Engineer: The target is a HIT domain-containing protein from Tardiphaga: MAAPSWSLHEQLQQDTIDIGDLPLSRALVVKDAHYPWLMLVPRRADTTEIIDLDEVAQGQLMTEINRVGRALKEITKCDKLNVAALGNMVPQLHVHIIARRKTDAAWPRPIWGVMPPLAHDAAEVQRFISELRRKIWLG

The starting nanobody, numbered sequentially along its chain, is: EVQLVESGGGLVQAGESLRLSCAASGSISGAYIVGWYRQPPGKQREGVAAILSDGDTIYAESVKGRFAISKANAKNTVYLQMNSLRPEDTAVYYCKVLLGARDYWGQGTQVTVSS

Co-folded model of the target and the binder:
């Protein structure tokens, strides 16, 4: 009997653009043009919270958060990163990494519940993704 | 454990082409990154090109349109085709494979582009 394979939760797939895999996590850009907003989803079956990962995987997750967060901060020159794992609506473990500016639509609040999503300009988001991919995987 | 050996470096004239190879001692089909990096004289190592796990390729802006990365999984080999070489491309070129949670690096091959 083959072990169940990991797959991205359907709602996360709908809400994001896939930008590539790191050793543990799939990296994604969230479809909301208000904020430069990334997501990491560990590719582990049956994992809903960080405490479900063993210590080696928890360390790898932190390494990946650091790599992605540095790339996002360099590209955006943001005032602050927000890093959060909130799983009440979608229980599959996912970590948000969000570039915040003092002028953004939600400052100083967390971004949840403030604005409905804003569609990206297609060319702009592709340039952003290209820069992210270079910083994360070539950087 | 995977060992990587680069070959194909040498001395060439500006405008010429060169093809680098990186032979891996084991399978690279499961790698999250296979890529080429370079260290120009007196400078830090910089990324040149990579193939991601989804098969997409990414390039440094300075080499886009001139260099092409490819791999042959059946041969456990990564290639870098370098066209329209410039003196600024002079560097030691390293291949890297990210497999599991670990980076594997080759020892490098020298590329020298004379004007």
């Amino acid at each position: 009997m083959a072990a169940p394979s990991w797959s991205l939760h359907e709602q996360l797939q709908q809400d994001t653009i896939d930008i590539g895999d790191l050793p543990l996590s799939r990296a994604l850009v969230v479809k909301d043009a208000h904020y430069p907003w990334l997501m990491l989803v560990p590719r582990r079956a049956d994992t809903t919270e960080i405490i479900d990962l063993d210590e080696v995987a928890q360390g790898q997750l932190m390494t990946e958060i650091n790599r992605v967060g540095r790339a996002l901060k360099e590209i955006t020159k943001c005032d602050k990163l927000n890093v959060a794992a909130l799983g009440n609506m979608v229980p599959q473990l996912h970590v948000h990494i969000i570039a915040r500016r003092k002028t953004d639509a939600a400052w100083p609040r967390p971004i949840w519940g403030v604005m409905p999503p804003l569609a990206h300009d297609a060319a702009e988001v592709q340039r952003f993704i290209s820069e992210l991919r270079r910083k994360i995987w070539l950087g | 454990e995977v060992q990587l050996v680069e070959s194909g470096g040498g001395l060439v004239q500006a405008g010429e082409s060169l093809r680098l190879s990186c032979a891996a001692s084991g399978s690279i089909s499961g790698a999250y990154i296979v890529g080429w990096y370079r260290q120009p004289p007196g400078k830090q190592r910089e990324g040149v090109a990579a193939i991601l796990s989804d098969g997409d390729t990414i390039y440094a802006e300075s080499v886009k349109g001139r260099f092409a990365i490819s791999k042959a999984n059946a041969k456990n080999t990564v290639y870098l085709q370098m066209n329209s070489l410039r003196p600024e491309d002079t560097a030691v070129y390293y291949c890297k494979v990210l497999l599991g949670a670990r980076d594997y690096w080759g020892q490098g091959t020298q590329v020298t582009v004379s004007s």

Analyst: Every structure and outcome here is computed, and none is measured.

Engineer: The first design is I58S/L98F. In the binder, Ile58 of CDR2 rests against target Arg133, Trp137 and Leu138, and Leu98 of CDR3 against target Pro23. What happens?

Analyst: It scores far below the starting nanobody, which remains the working design. No reliable pose emerges. Serine may remove a needed hydrophobic surface, or phenylalanine may be too bulky, but their effects can't be separated.

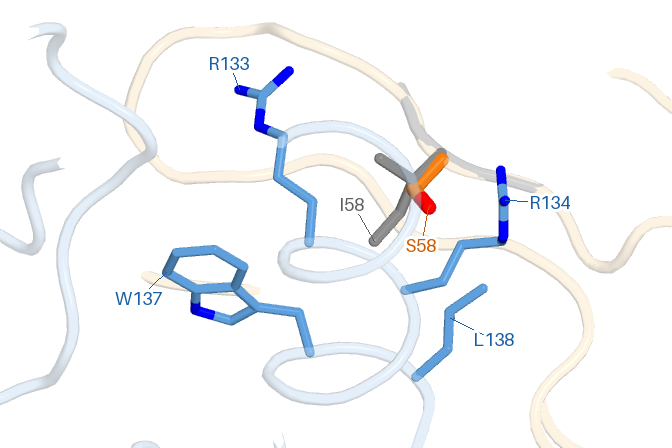
I58S laid onto the earlier pose near target Arg133, Arg134, Trp137 and Leu138, with the old side chain gray, the new one orange and the target blue. In every panel, a dashed line is a polar contact in that particular model; the discussion ignores those that don't recur across predictions.

Engineer: What about I58V alone, facing those same target residues?

Analyst: It is predicted to be harmless, though without gain, so Ile58 stays. Valine retains only the contact with target Leu138, suggesting that a smaller hydrophobic group suffices here.

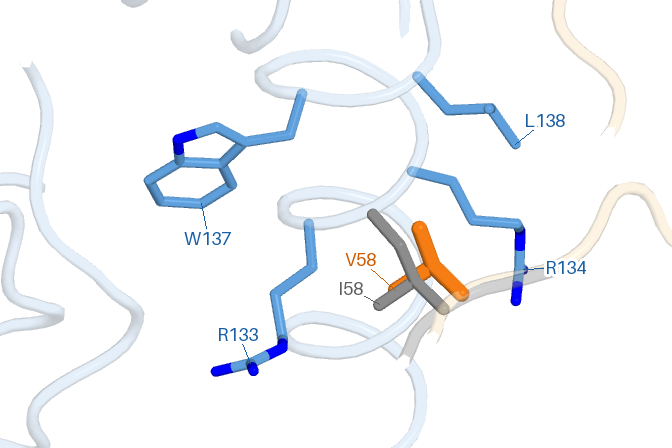
I58V beside target Arg133, Arg134, Trp137 and Leu138.

Engineer: Binder Gly100, in CDR3, grazes target Pro23. How does G100N fare?

Analyst: Predicted binding is essentially unchanged, and glycine stays. Asparagine finds no lasting partner. Elsewhere, binder Lys64 is no longer near the similarly charged target Arg134, with no evident benefit.

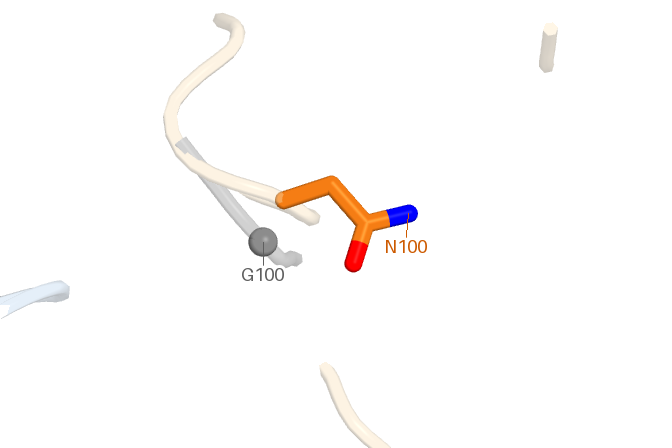
G100N, with no target residue near enough to draw.

Engineer: D56E lengthens a CDR2 aspartate that forms a salt bridge with target Arg133. What follows?

Analyst: The modelled interaction gets stronger, and this becomes the working design. Yet glutamate only brushes Arg133, so its contacts don't explain the gain.

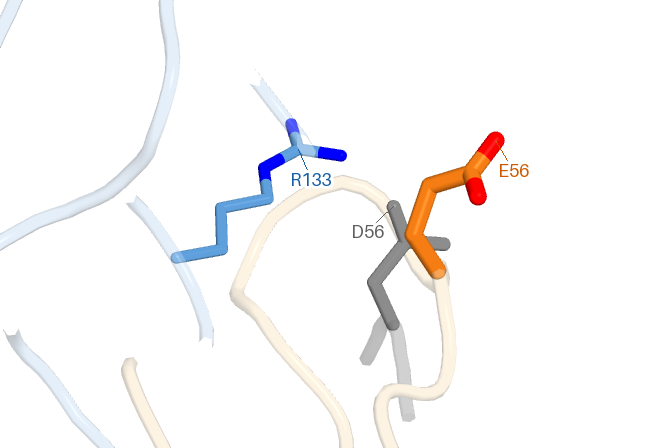
D56E beside target Arg133.

Engineer: Binder Tyr32, in CDR1, now lies against target Asp21 and Arg43 and hydrogen-bonds to the arginine. And with Y32W?

Analyst: That is predicted to impair binding severely, so tyrosine stays. The complex has no dependable pose. Tryptophan is larger and lacks the hydroxyl, so it may be unable to reproduce the fit against Arg43.

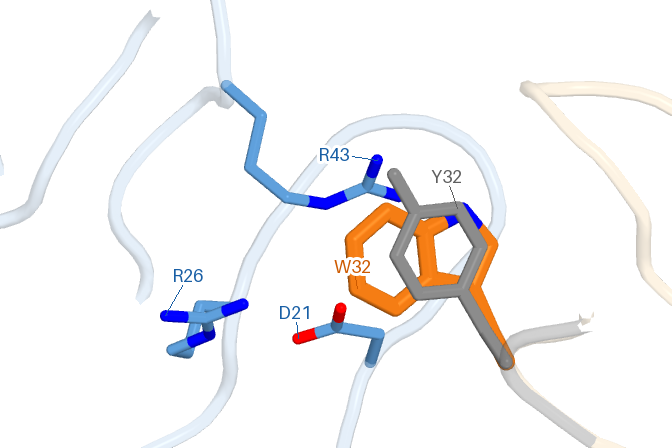
Y32W laid onto the earlier pose, near target Asp21, Arg26 and Arg43.

Engineer: Binder Leu52, in CDR2, sits against target Arg133 and Trp137. What does L52Y do?

Analyst: It is predicted to be very harmful and is dropped. The binder's placement becomes uncertain. A long, rigid ring may not fit where leucine meets this target helix.

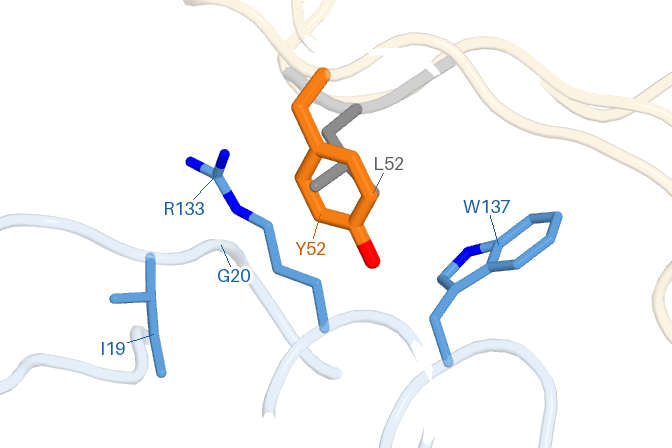
L52Y with target Ile19, Gly20, Arg133 and Trp137.

Engineer: D54R reverses the charge of a CDR2 residue that has a salt bridge to target Arg133. How does it compare?

Analyst: It scores above the working design and takes its place. Arg54 forms salt bridges with target Asp18 and Asp21 and lies against Asp21 and Arg26. Pairing with those strand aspartates probably outweighs the like charges nearby, between Arg54 and target Arg26 and between binder Glu56 and Asp18.

Other contacts shift too. Binder Ile58 gains target Arg134 and Trp137, Tyr32 leaves target Arg43, and framework Gly47 loses a backbone hydrogen bond to target Leu138.

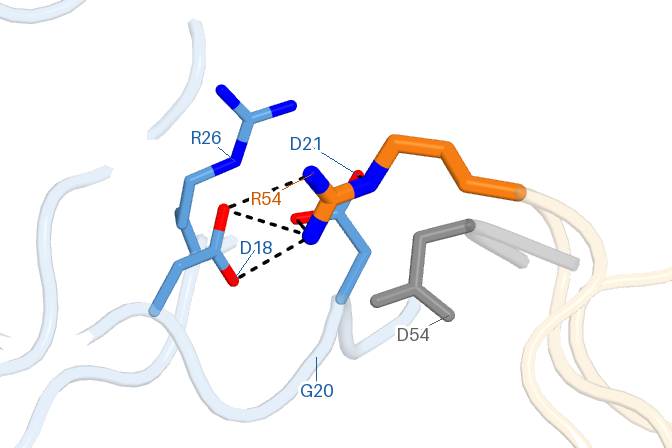
D54R, with the old binder laid onto the new pose, near target Asp18, Gly20, Asp21 and Arg26.

Engineer: Binder Tyr32 now rests on target Pro23. What does Y32W do in this setting?

Analyst: It scores about level, and tyrosine is retained. Tryptophan contacts target Pro23 and Arg43. With no hydrogen bond to Arg43 left to lose, the position seems more forgiving, so a replacement's effect can depend on the rest of the binder.

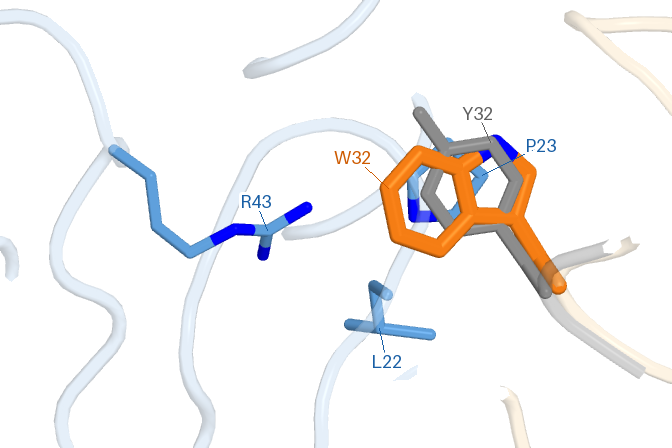
Y32W with target Leu22, Pro23 and Arg43.

Engineer: Binder Ile33, in CDR1, leans on target Trp137. Does I33L matter?

Analyst: It is predicted to boost binding and joins the working design. Leucine meets the same tryptophan, so no new partner accounts for this. Branching farther from the backbone may fit the ring better.

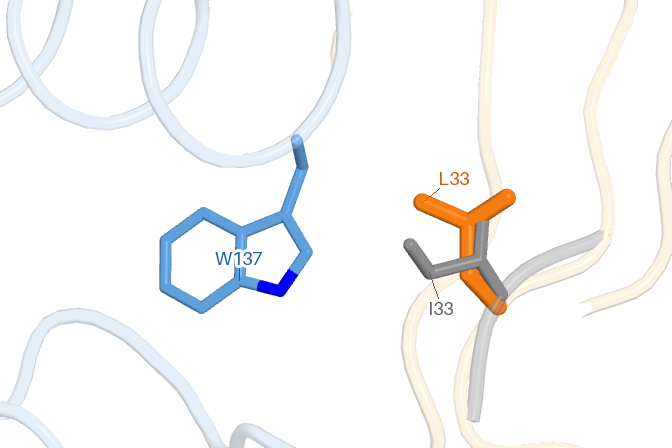
I33L beside target Trp137.

Engineer: In S53N/A101F, the CDR2 serine only skims target Asp21, while the CDR3 alanine touches target Pro23. What is the outcome?

Analyst: The pair is predicted to improve binding, and both are carried forward. Asn53 sits against Asp21 and hydrogen-bonds to it. Phe101 spreads across target Pro23, Leu24, Val56 and Gln60, a largely hydrophobic patch suited to an aromatic ring. Binder Gly47 also regains its backbone bond to target Leu138. Either replacement could contribute, and this design doesn't apportion the credit.

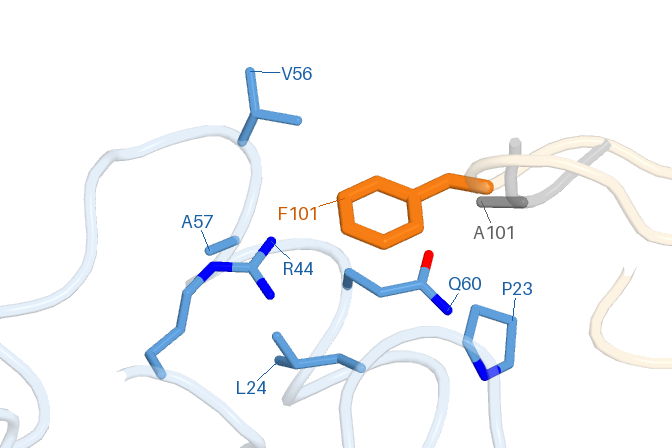
A101F with target Pro23, Leu24, Arg44, Val56, Ala57 and Gln60.

Engineer: R54D restores the original aspartate where binder Arg54 pairs with target Asp18 and Asp21. What results?

Analyst: The modelled interaction gets much weaker, so arginine stays. Asp54 holds no stable contact, and a new salt bridge from binder Glu56 to target Arg133 doesn't compensate. An acid is probably unwelcome beside the target's aspartates.

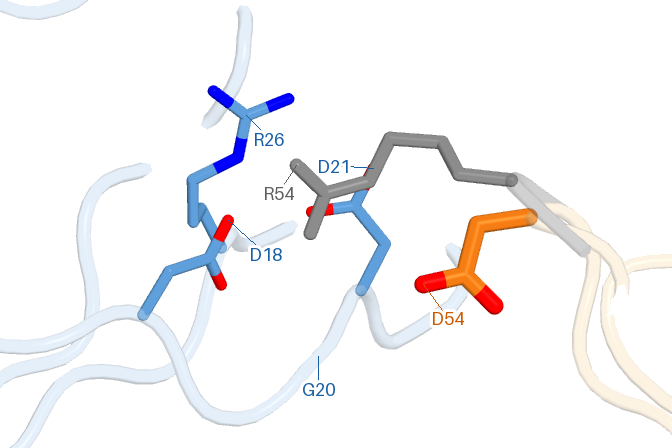
R54D with target Asp18, Gly20, Asp21 and Arg26.

Engineer: And R54H, at that same arginine?

Analyst: It is predicted to diminish binding sharply and is set aside. Histidine hydrogen-bonds to target Asp21, but the salt bridges are gone. Since it is shorter and mostly neutral, the site appears to need arginine's reach and charge.

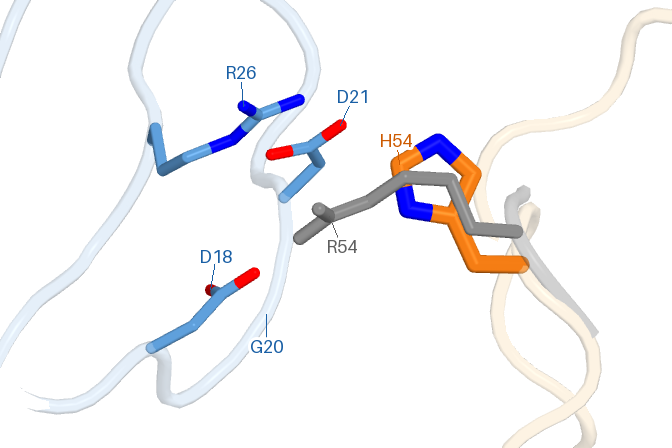
R54H with target Asp18, Gly20, Asp21 and Arg26.

Engineer: L52F/L98V changes the binder leucines resting on target Trp137 and Pro23, respectively. How does that go?

Analyst: It scores far below the working design, and both leucines remain. Phe52 still meets Trp137, while Val98 hardly reaches Pro23. Trouble with a ring at 52 would agree with L52Y, but lost packing at 98 could matter as well.

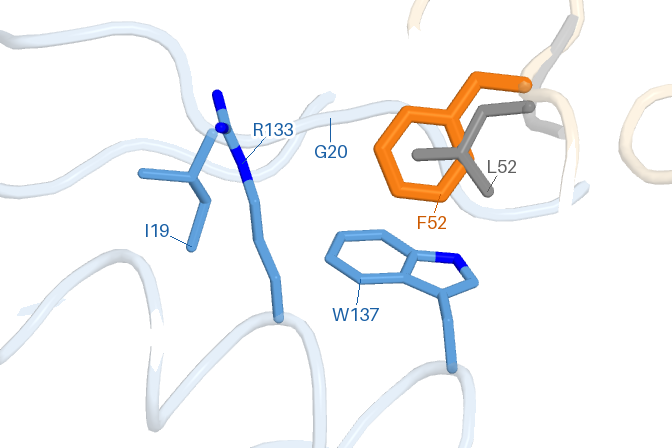
L52F with target Ile19, Gly20, Arg133 and Trp137.

Engineer: Binder Thr57, in CDR2, has a glancing contact with target Arg133. What about T57V?

Analyst: It is predicted to be neutral and isn't adopted. Valine makes no persistent contact, so this position seems peripheral.

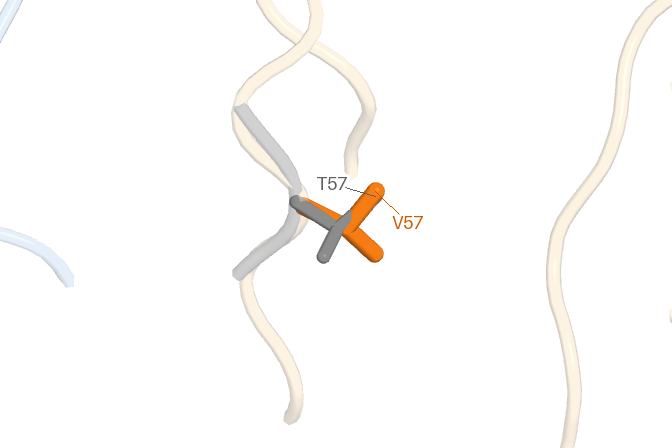
T57V, with no target residue near enough to draw.

Engineer: A50L/G100K enlarges a CDR2 alanine at the edge of target Leu138 and the CDR3 glycine grazing target Pro23. What is predicted?

Analyst: The pair is predicted to be harmful, and neither is kept. Leu50 reaches target Trp137 and Leu138, while Lys100 has no steady partner. However, binder Leu33 loses Trp137, framework Tyr37 loses its packing on Leu138, and Gly47 loses its backbone bond. Leucine may crowd out its neighbors, though lysine's part can't be excluded.

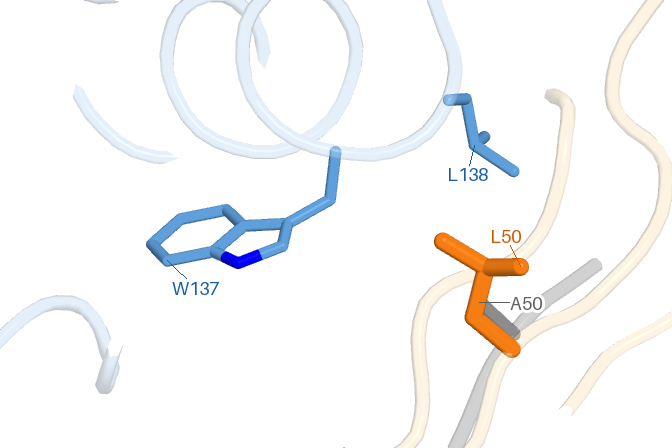
A50L beside target Trp137 and Leu138.

Engineer: Binder Phe101 covers target Pro23, Leu24, Val56 and Gln60. What does F101N do?

Analyst: The modelled interaction gets weaker, so phenylalanine stays. Asparagine only brushes Pro23 and Gln60. A small polar group probably leaves the hydrophobic patch uncovered, which suggests that the ring itself contributes.

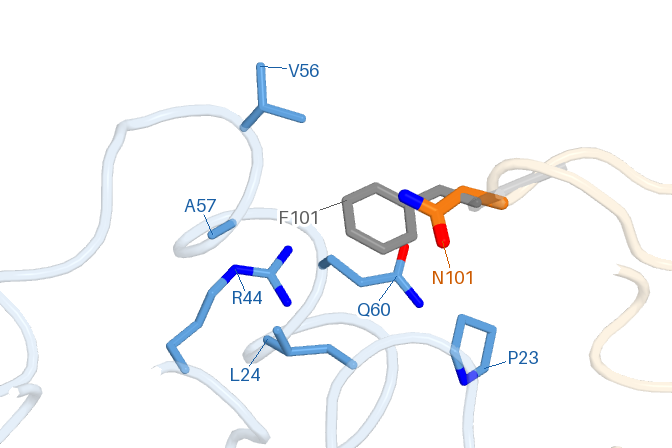
F101N with target Pro23, Leu24, Arg44, Val56, Ala57 and Gln60.

Engineer: Y32F removes the hydroxyl from the binder tyrosine on target Pro23. Any effect?

Analyst: It is predicted to be harmless but no better, and Tyr32 stays. Phenylalanine keeps the Pro23 contact, so the hydroxyl seems dispensable in this pose.

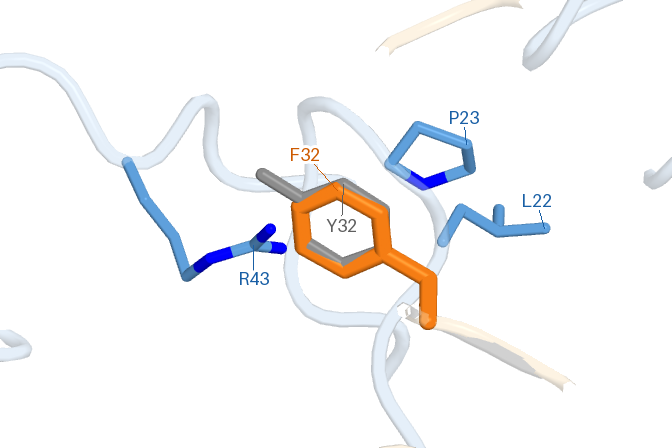
Y32F with target Leu22, Pro23 and Arg43.

Engineer: Which design is best overall?

Analyst: The one carrying I33L/S53N/D54R/D56E/A101F. It scores far above the start, and its interface is predicted with confidence. Its sequence is: EVQLVESGGGLVQAGESLRLSCAASGSISGAYLVGWYRQPPGKQREGVAAILNRGETIYAESVKGRFAISKANAKNTVYLQMNSLRPEDTAVYYCKVLLGFRDYWGQGTQVTVSS

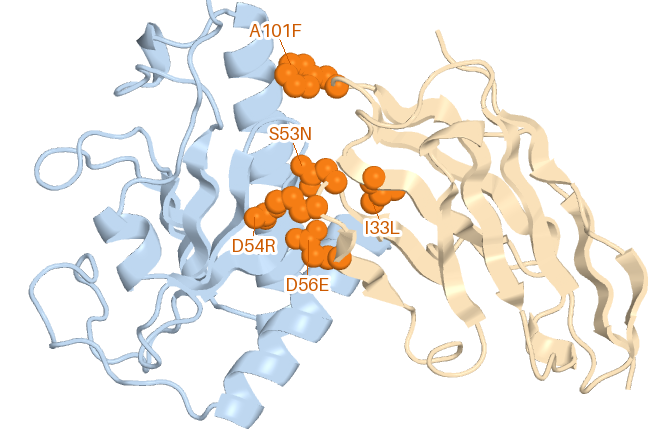
The final complex, with the target pale blue, the binder pale orange and side chains that differ from the start as orange spheres.

Engineer: What does this target want from a binder?

Analyst: The predictions favor hydrophobic side chains of moderate size around target Trp137 and Leu138, supplied by binder Leu33, Leu52 and Ile58. The framework helps there: Tyr37 and Gly47 hydrogen-bond to the target backbone, and Glu61 pairs with target Arg134.

At target Asp18 and Asp21, they favor a long, positive side chain, Arg54, with Asn53 hydrogen-bonding alongside. Around target Pro23, they favor an aromatic residue at binder position 32, Leu98, and a large hydrophobic ring at 101 that extends to target Leu24 and Val56. Glutamate is preferred to aspartate at 56, for unclear reasons.

They argue against tyrosine at binder position 52, aspartate or histidine in place of Arg54, and a small polar residue at 101. Serine at 58, phenylalanine at 52, resizing Leu98, leucine at 50 and lysine at 100 also warrant caution, although each appears only alongside another replacement.